The target was a CpXC domain-containing protein from the PVC group of bacteria, and the sequence used may represent just one of its domains. Its binding site spread across a helix, several strands and the neighbouring loops.

Target sequence: MSAQKTYPIRCPQCGHKQNVELYDSINVAQQPELKKALFENRLNRVECSDCEASFRIDKPLLYHDSDRNILIHWMPDTGVTRDEILDEFDKAMEELRNALPEGMEQPRVRLVFDRVELVELIFMMEAGMDERVVEYIKYTVHSQNMSRLPPEKKQLLLNVQDSTSDELLFAVQDVETLDLEEVLRYSREAYRNVCKMYKDGPEEFEELFPGPYINARSTLLEEGREDAESEEGDDEL

Starting sequence of the 68-residue minibinder: EDELDRELRRQAIDNFYLYLIEYFAENGHEDVVARLMEAIFDRNGNSPDGRELRREMLKIVRRYRADR

Predicted complex (target, then binder):
Amino acid sequence: MSAQKTYPIRCPQCGHKQNVELYDSINVAQQPELKKALFENRLNRVECSDCEASFRIDKPLLYHDSDRNILIHWMPDTGVTRDEILDEFDKAMEELRNALPEGMEQPRVRLVFDRVELVELIFMMEAGMDERVVEYIKYTVHSQNMSRLPPEKKQLLLNVQDSTSDELLFAVQDVETLDLEEVLRYSREAYRNVCKMYKDGPEEFEELFPGPYINARSTLLEEGREDAESEEGDDEL
Amino acid sequence: EDELDRELRRQAIDNFYLYLIEYFAENGHEDVVARLMEAIFDRNGNSPDGRELRREMLKIVRRYRADR
Repeated sequence: MSAQKTYPIRCPQCGHKQNVELYDSINVAQQPELKKALFENRLNRVECSDCEASFRIDKPLLYHDSDRNILIHWMPDTGVTRDEILDEFDKAMEELRNALPEGMEQPRVRLVFDRVELVELIFMMEAGMDERVVEYIKYTVHSQNMSRLPPEKKQLLLNVQDSTSDELLFAVQDVETLDLEEVLRYSREAYRNVCKMYKDGPEEFEELFPGPYINARSTLLEEGREDAESEEGDDEL
Repeated sequence: EDELDRELRRQAIDNFYLYLIEYFAENGHEDVVARLMEAIFDRNGNSPDGRELRREMLKIVRRYRADR
């Protein structure tokens, strides 16, 4: 079910106030035009009635695909509340698990913090790819190339649409400038081998990516913070 | 600013709960709906926000009961 509410907003250019209808949730199986609007960056975009400035309202959005049983929360990240958001969704996922009889099918619930993560995840899921496997690949690629691909400065984005039957294409993006710098090629055969690794031994993958937020760069940044804290607090023996 | 961010965050969590209730109600899992509502009501208490969420959940449940 798609849902809208009326929000008072202030134009960032001229300060004019207007009431606009914005989407809180979209069901793209029922209204596929909203998926197109999202991908074309037209969803929740406002034109000021006074100065005609165009701007997107960054507010939480629930992306629902009822045909694929997918539920993605897009929670725009303010930088200071991410840990609180993660804690709230962990708690909600625990309540969901506790309410379900064993073996009952549940929606595939995920959390993302920005638009590029949302779009990447949608393409991944629609292509039948496993996001834990893809993020594990990003994790290993970063780890093996830390000087060239430091997670503090670079992120890897899977370009599902341009990937072929033989290769996955990962765009390298500078996180400060948002420039796309290069494309890394990754064998589809290697992807399938990592899928087998996950199937045969899921514990490492689930420890790295417990969900609902599954993101290699975030995991690596957290590990780096923990390592730095250990080194600062490490007394000599 | 921090107040607005807290309100948007709470609204997003509430929307997640409302979607879960609707998902299981639509799929005929009344026992899951009841257990989820009980857990959510216990955690949110009788604050004005908790009462509003409870009211919205009950609207959803009544809609799907009326369709049976």

On the target, the helix presented residues from E84 to A99, while the strands supplied residues such as Y7, H64, L71 and H73. All structures were computed, and every effect came from comparing predicted interfaces rather than from measurement. Each mutant was built on and compared with the template, meaning the best design up to that point.

The R35K substitution was predicted to be neutral with respect to affinity. In the binder's second helix, R35 lay against target A99 and hydrogen-bonded to its backbone. Lysine kept the contact and the positive charge without that bond, suggesting that the bond itself was dispensable.

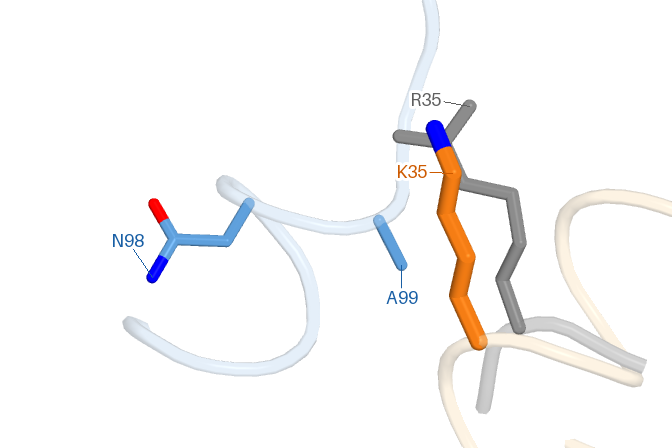
R35K near target N98 and A99, with the old side chain in gray, the new one in orange and target residues in blue. In every panel, a dashed line is a polar contact in that particular model; the text follows the consensus of the predictions, so the two can differ.

What was modeled next was Y17L+L36M, and it appeared to impair binding. In the first helix, leucine retained Y17's contact with target A92 but lost its hydrogen bond to target E95. In the second, M36 reached target L96, while binder L20 lost touch with that residue. Either change could have been responsible.

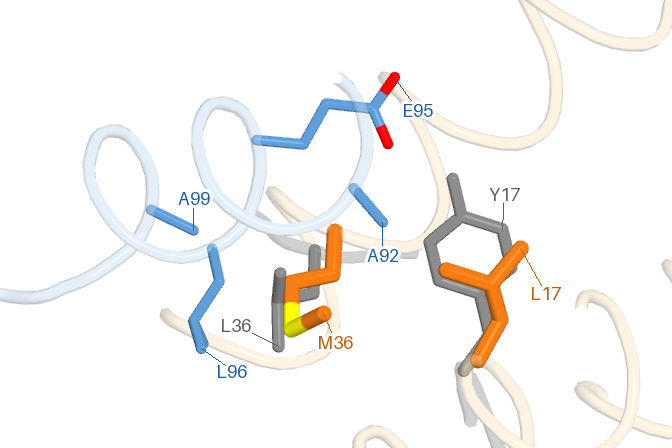
Y17L+L36M with target A92, E95, L96 and A99.

The predicted consequence of R35L was weakened binding. Like lysine, leucine touched target A99 without the backbone hydrogen bond, but this time binder R43 also lost its salt bridge to target E95. That indirect loss, or the removal of a positive charge, may explain the difference.

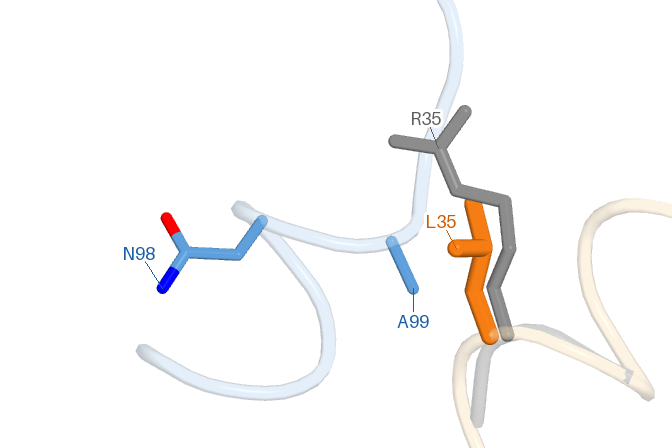
R35L beside target N98 and A99.

Against this target, F16L was a probable wash. From the first helix, F16 reached into a largely hydrophobic pocket formed by target L71, H73, F89, A92, M93 and V109. Leucine touched only F89. New contacts from binder A12 to target H73 and binder F24 to target Q106 may have compensated.

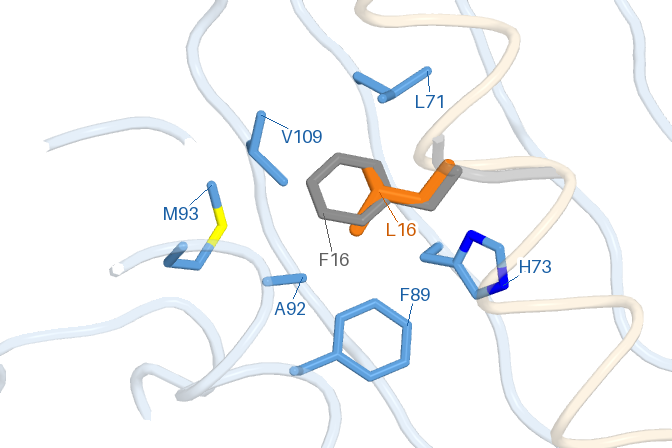
F16L among target L71, H73, F89, A92, M93 and V109.

Once R9F was made, the predicted interaction was greatly strengthened. R9, in the first helix, had formed a salt bridge with target E84 and leaned on I85. Phenylalanine instead nestled among target M75, V80, I85 and E88, probably covering this mostly nonpolar patch better than a charged group could. Binder R6 took over the salt bridge, and binder D5 gained a hydrogen bond to the backbone of target G79. This mutant became the template.

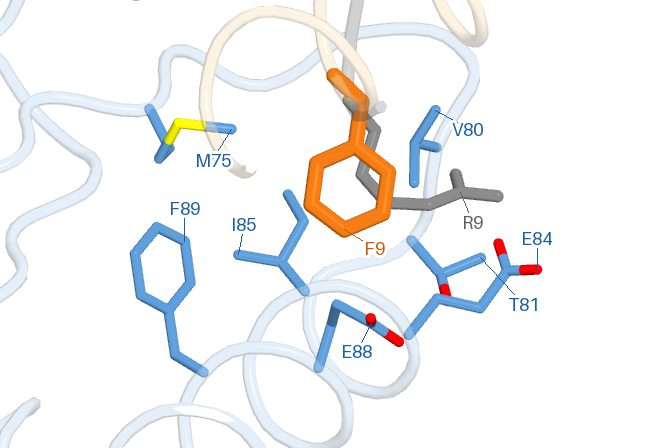
R9F with target M75, V80, E84, I85 and E88.

The F16M substitution sharply reduced predicted affinity. Methionine kept only target H73 and M93 from the pocket, and binder Y19 lost its hydrogen bond to target H64. Losing the ring was an incomplete explanation, since leucine had been tolerated, albeit on the earlier template. Contact with target F89, which leucine kept, may have mattered.

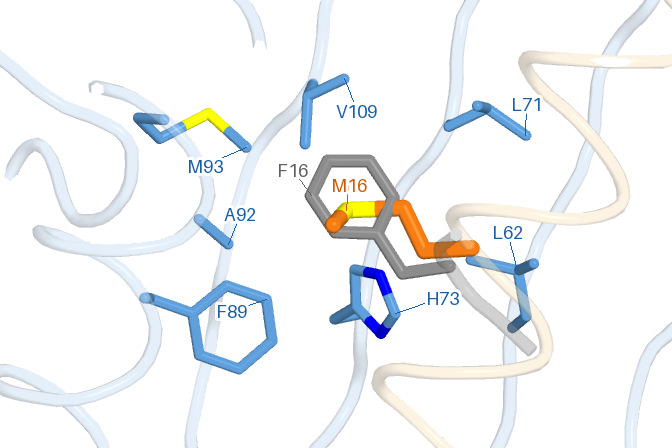
F16M among target L71, H73, F89, A92, M93 and V109.

When N44R was modeled, it appeared to enhance binding. Neither side chain at this second-helix position made steady contact with the target, so the contacts did not explain the gain. Added positive charge might have suited the acidic target at longer range. N44R joined R9F in the template.

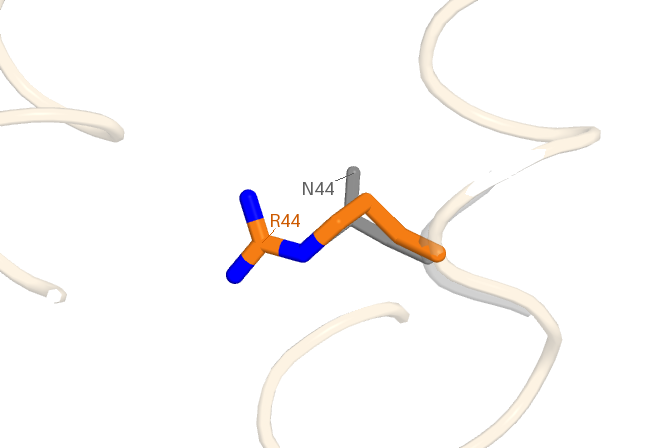
N44R, with no target residue near enough to be drawn.

The computed consequence of A12L was preserved binding. A12, in the first helix, sat against target P60 and M75, and leucine extended to H73 and F89 as well. There seemed to be room for a larger side chain, but little to gain from it.

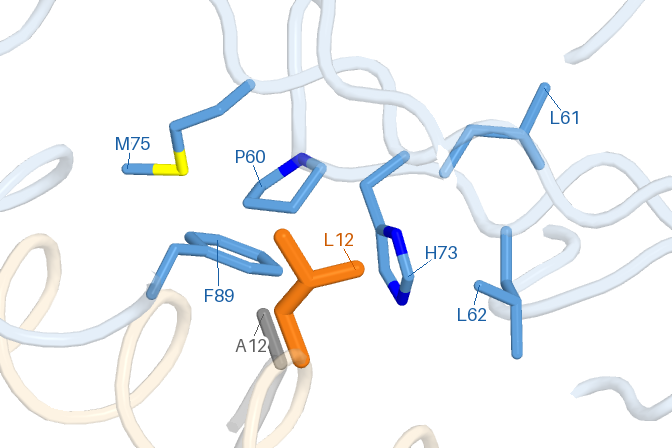
A12L with target P60, H73, M75 and F89.

Y17F was a probable impairment. The ring still rested on target A92, but without the hydroxyl it could not hydrogen-bond to target E95. Both mutants that removed this bond fared worse, and this single change pointed to the hydroxyl as a useful part of binder Y17.

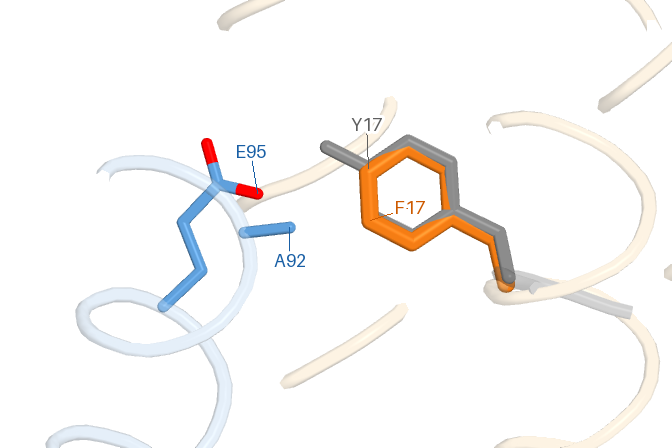
Y17F beside target A92 and E95.

Once R43S was made, the modeled interaction remained much as in the template. From the second helix, R43 formed salt bridges with target E88 and E95, but also lay near the positive target K91. Serine hydrogen-bonded to E95 alone, perhaps shedding attraction and repulsion in similar measure.

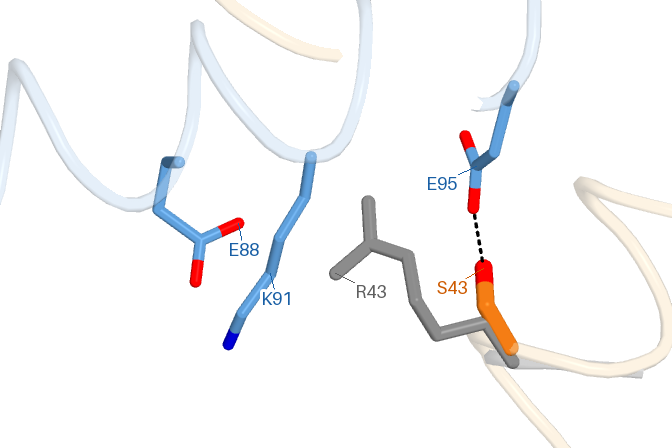
R43S with target E88, K91 and E95.

The Y23L substitution left predicted affinity about the same. Y23, in the first helix, hydrogen-bonded to target N69 and lay along Q106 and P107, whereas leucine only grazed the target. Binder Y19 and F24 found new contacts, which may have offset the loss.

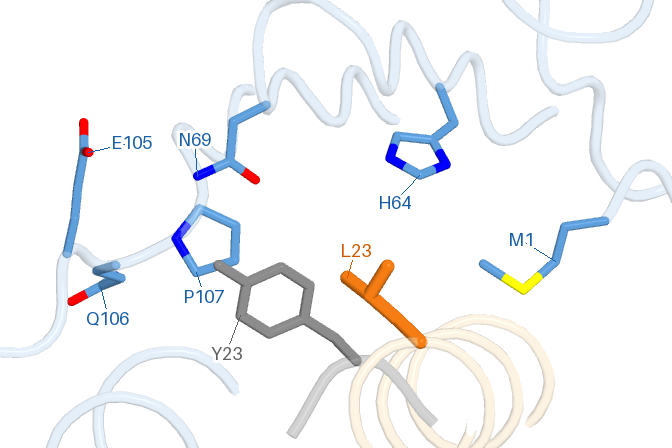
Y23L near target H64, N69, Q106 and P107.

What was modeled in this case was A39E+L53A, and it appeared to impair binding severely. In the second helix, A39 had touched target E95, and glutamate placed a like charge beside it. Binder I13, V32 and L36 each lost contact with part of the target helix. Position 53, in the binder's third helix, had no steady target contact, though trimming a leucine could have loosened the fold. The two effects could not be separated here.

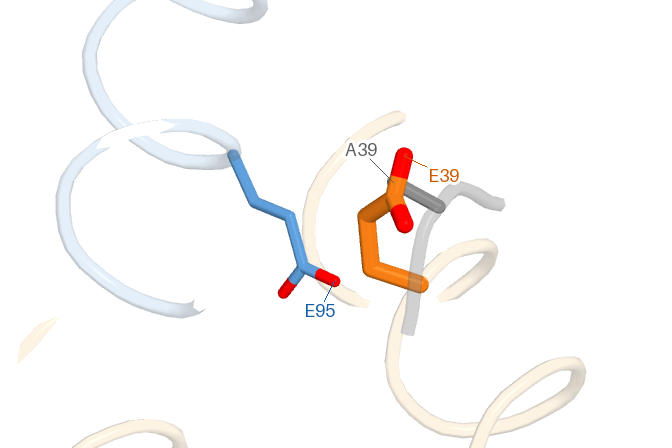
A39E beside target E95.

The expected consequence of L36I was weakened binding. Binder L36 spanned target E95 and A99, while isoleucine reached only A99, and nearby binder V32 lost its own contact with that alanine. Isoleucine branches closer to the backbone, a shape that probably fitted less well against the target helix.

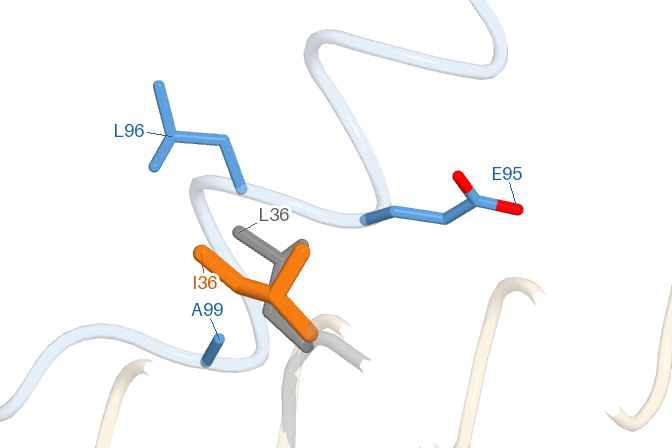
L36I with target E95, L96 and A99.

Q11E+I13F came out as a probable impairment. Both changes lay in the first helix. E11 kept glutamine's hydrogen bond to target Y7 and replaced the one to K5 with a salt bridge. F13 added target A92 to isoleucine's contacts with E88 and F89. However, binder F16 lost contact with target M93, so the added bulk may have disturbed the pocket, although neither change was tested alone.

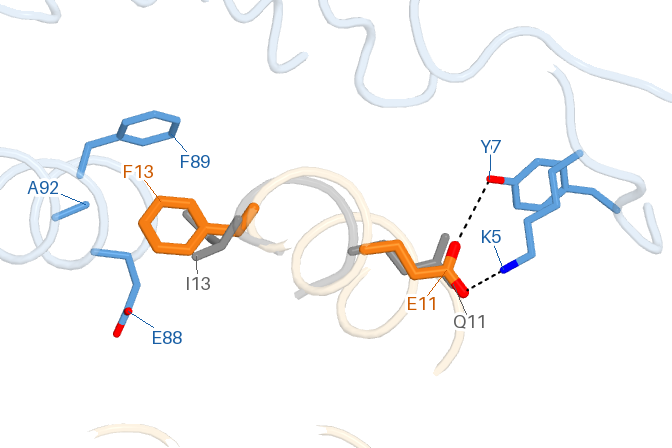
Q11E+I13F with target K5, Y7, E88, F89 and A92.

With N15D+R43D in place, the predicted interaction was preserved. N15, in the first helix, had only brushed target D24 and L62, and aspartate set a negative charge near D24. Binder D43 formed a salt bridge with target K91 but now faced E95 with a like charge. Binder Q11 gained a hydrogen bond to target D24, and the gains and costs may have cancelled.

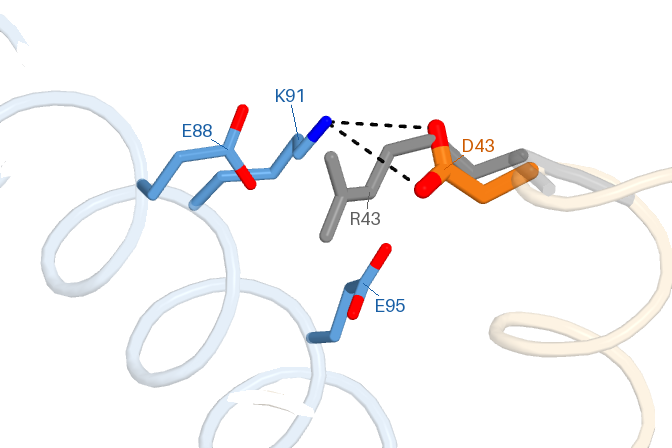
R43D with target E88, K91 and E95.

The R43E substitution was neutral for computed affinity. Glutamate paired with target K91 and sat near the like charges of E88 and E95, reversing arginine's relationships. This mixed patch apparently offered either charge both a partner and a penalty.

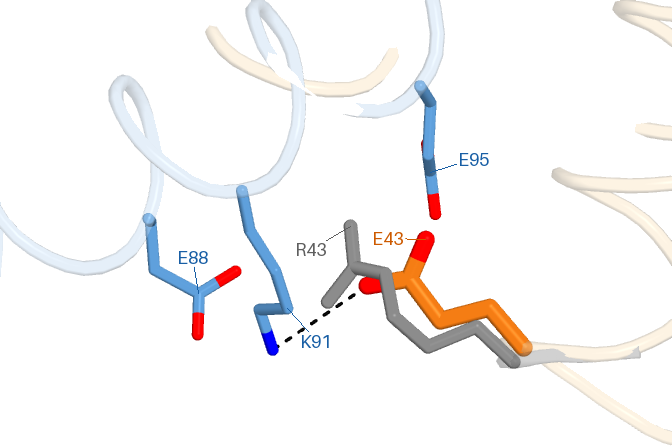
R43E near target E88, K91 and E95.

When E26A+A39E was modeled, it appeared to enhance binding. Position 26, in the first helix, had no steady target contact before or after. Binder E39 still touched target E95 and now also hydrogen-bonded to N98, which it had not done alongside L53A. That bond may have helped, as may removing one negative charge while adding another, but neither change could be credited alone. Both were carried forward.

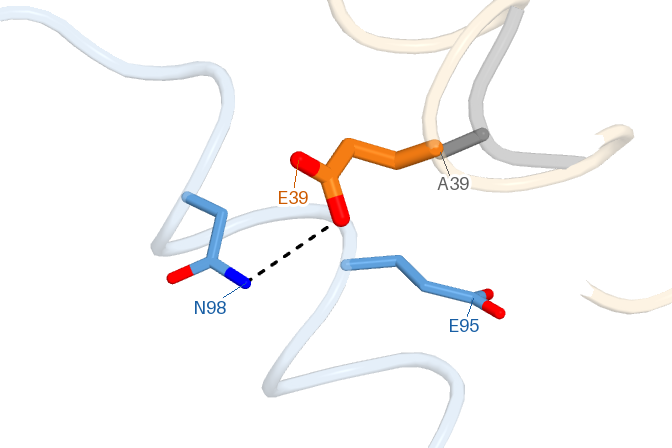
A39E with target E95 and N98.

The best design overall was therefore R9F+E26A+A39E+N44R. Its interface was confidently modeled, and it was predicted to bind far better than the starting design.

Final sequence: EDELDRELFRQAIDNFYLYLIEYFAANGHEDVVARLMEEIFDRRGNSPDGRELRREMLKIVRRYRADR

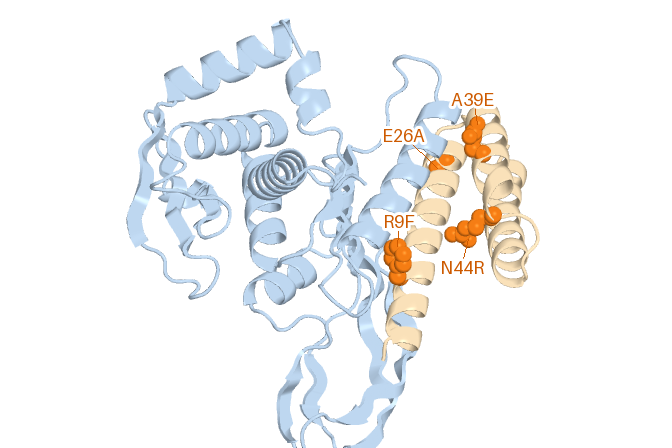
The final complex, with the target in pale blue, the binder in pale orange and side chains that differ from the start as orange spheres.

Taken together, the predictions favored a hydrophobic face on the binder's first helix, above all phenylalanine at position 9 against target M75, V80 and I85. The pocket around target F89 accepted phenylalanine or leucine at binder position 16. Along the target helix, the preferred binder residues were Y17, with its hydroxyl directed at target E95, leucine at 36, and a positive side chain at 35. Arginine at 44 and the pairing of A26 with E39 were also favored, for less certain reasons, while binder positions 12, 23 and 43 tolerated the alternatives tried.

The predictions argued against F16M, Y17F, R35L and L36I, and against the combinations Y17L+L36M, Q11E+I13F and A39E+L53A. Extra contacts or a new salt bridge did not by themselves ensure a gain, and the largest predicted improvement came from matching a nonpolar patch with an aromatic side chain.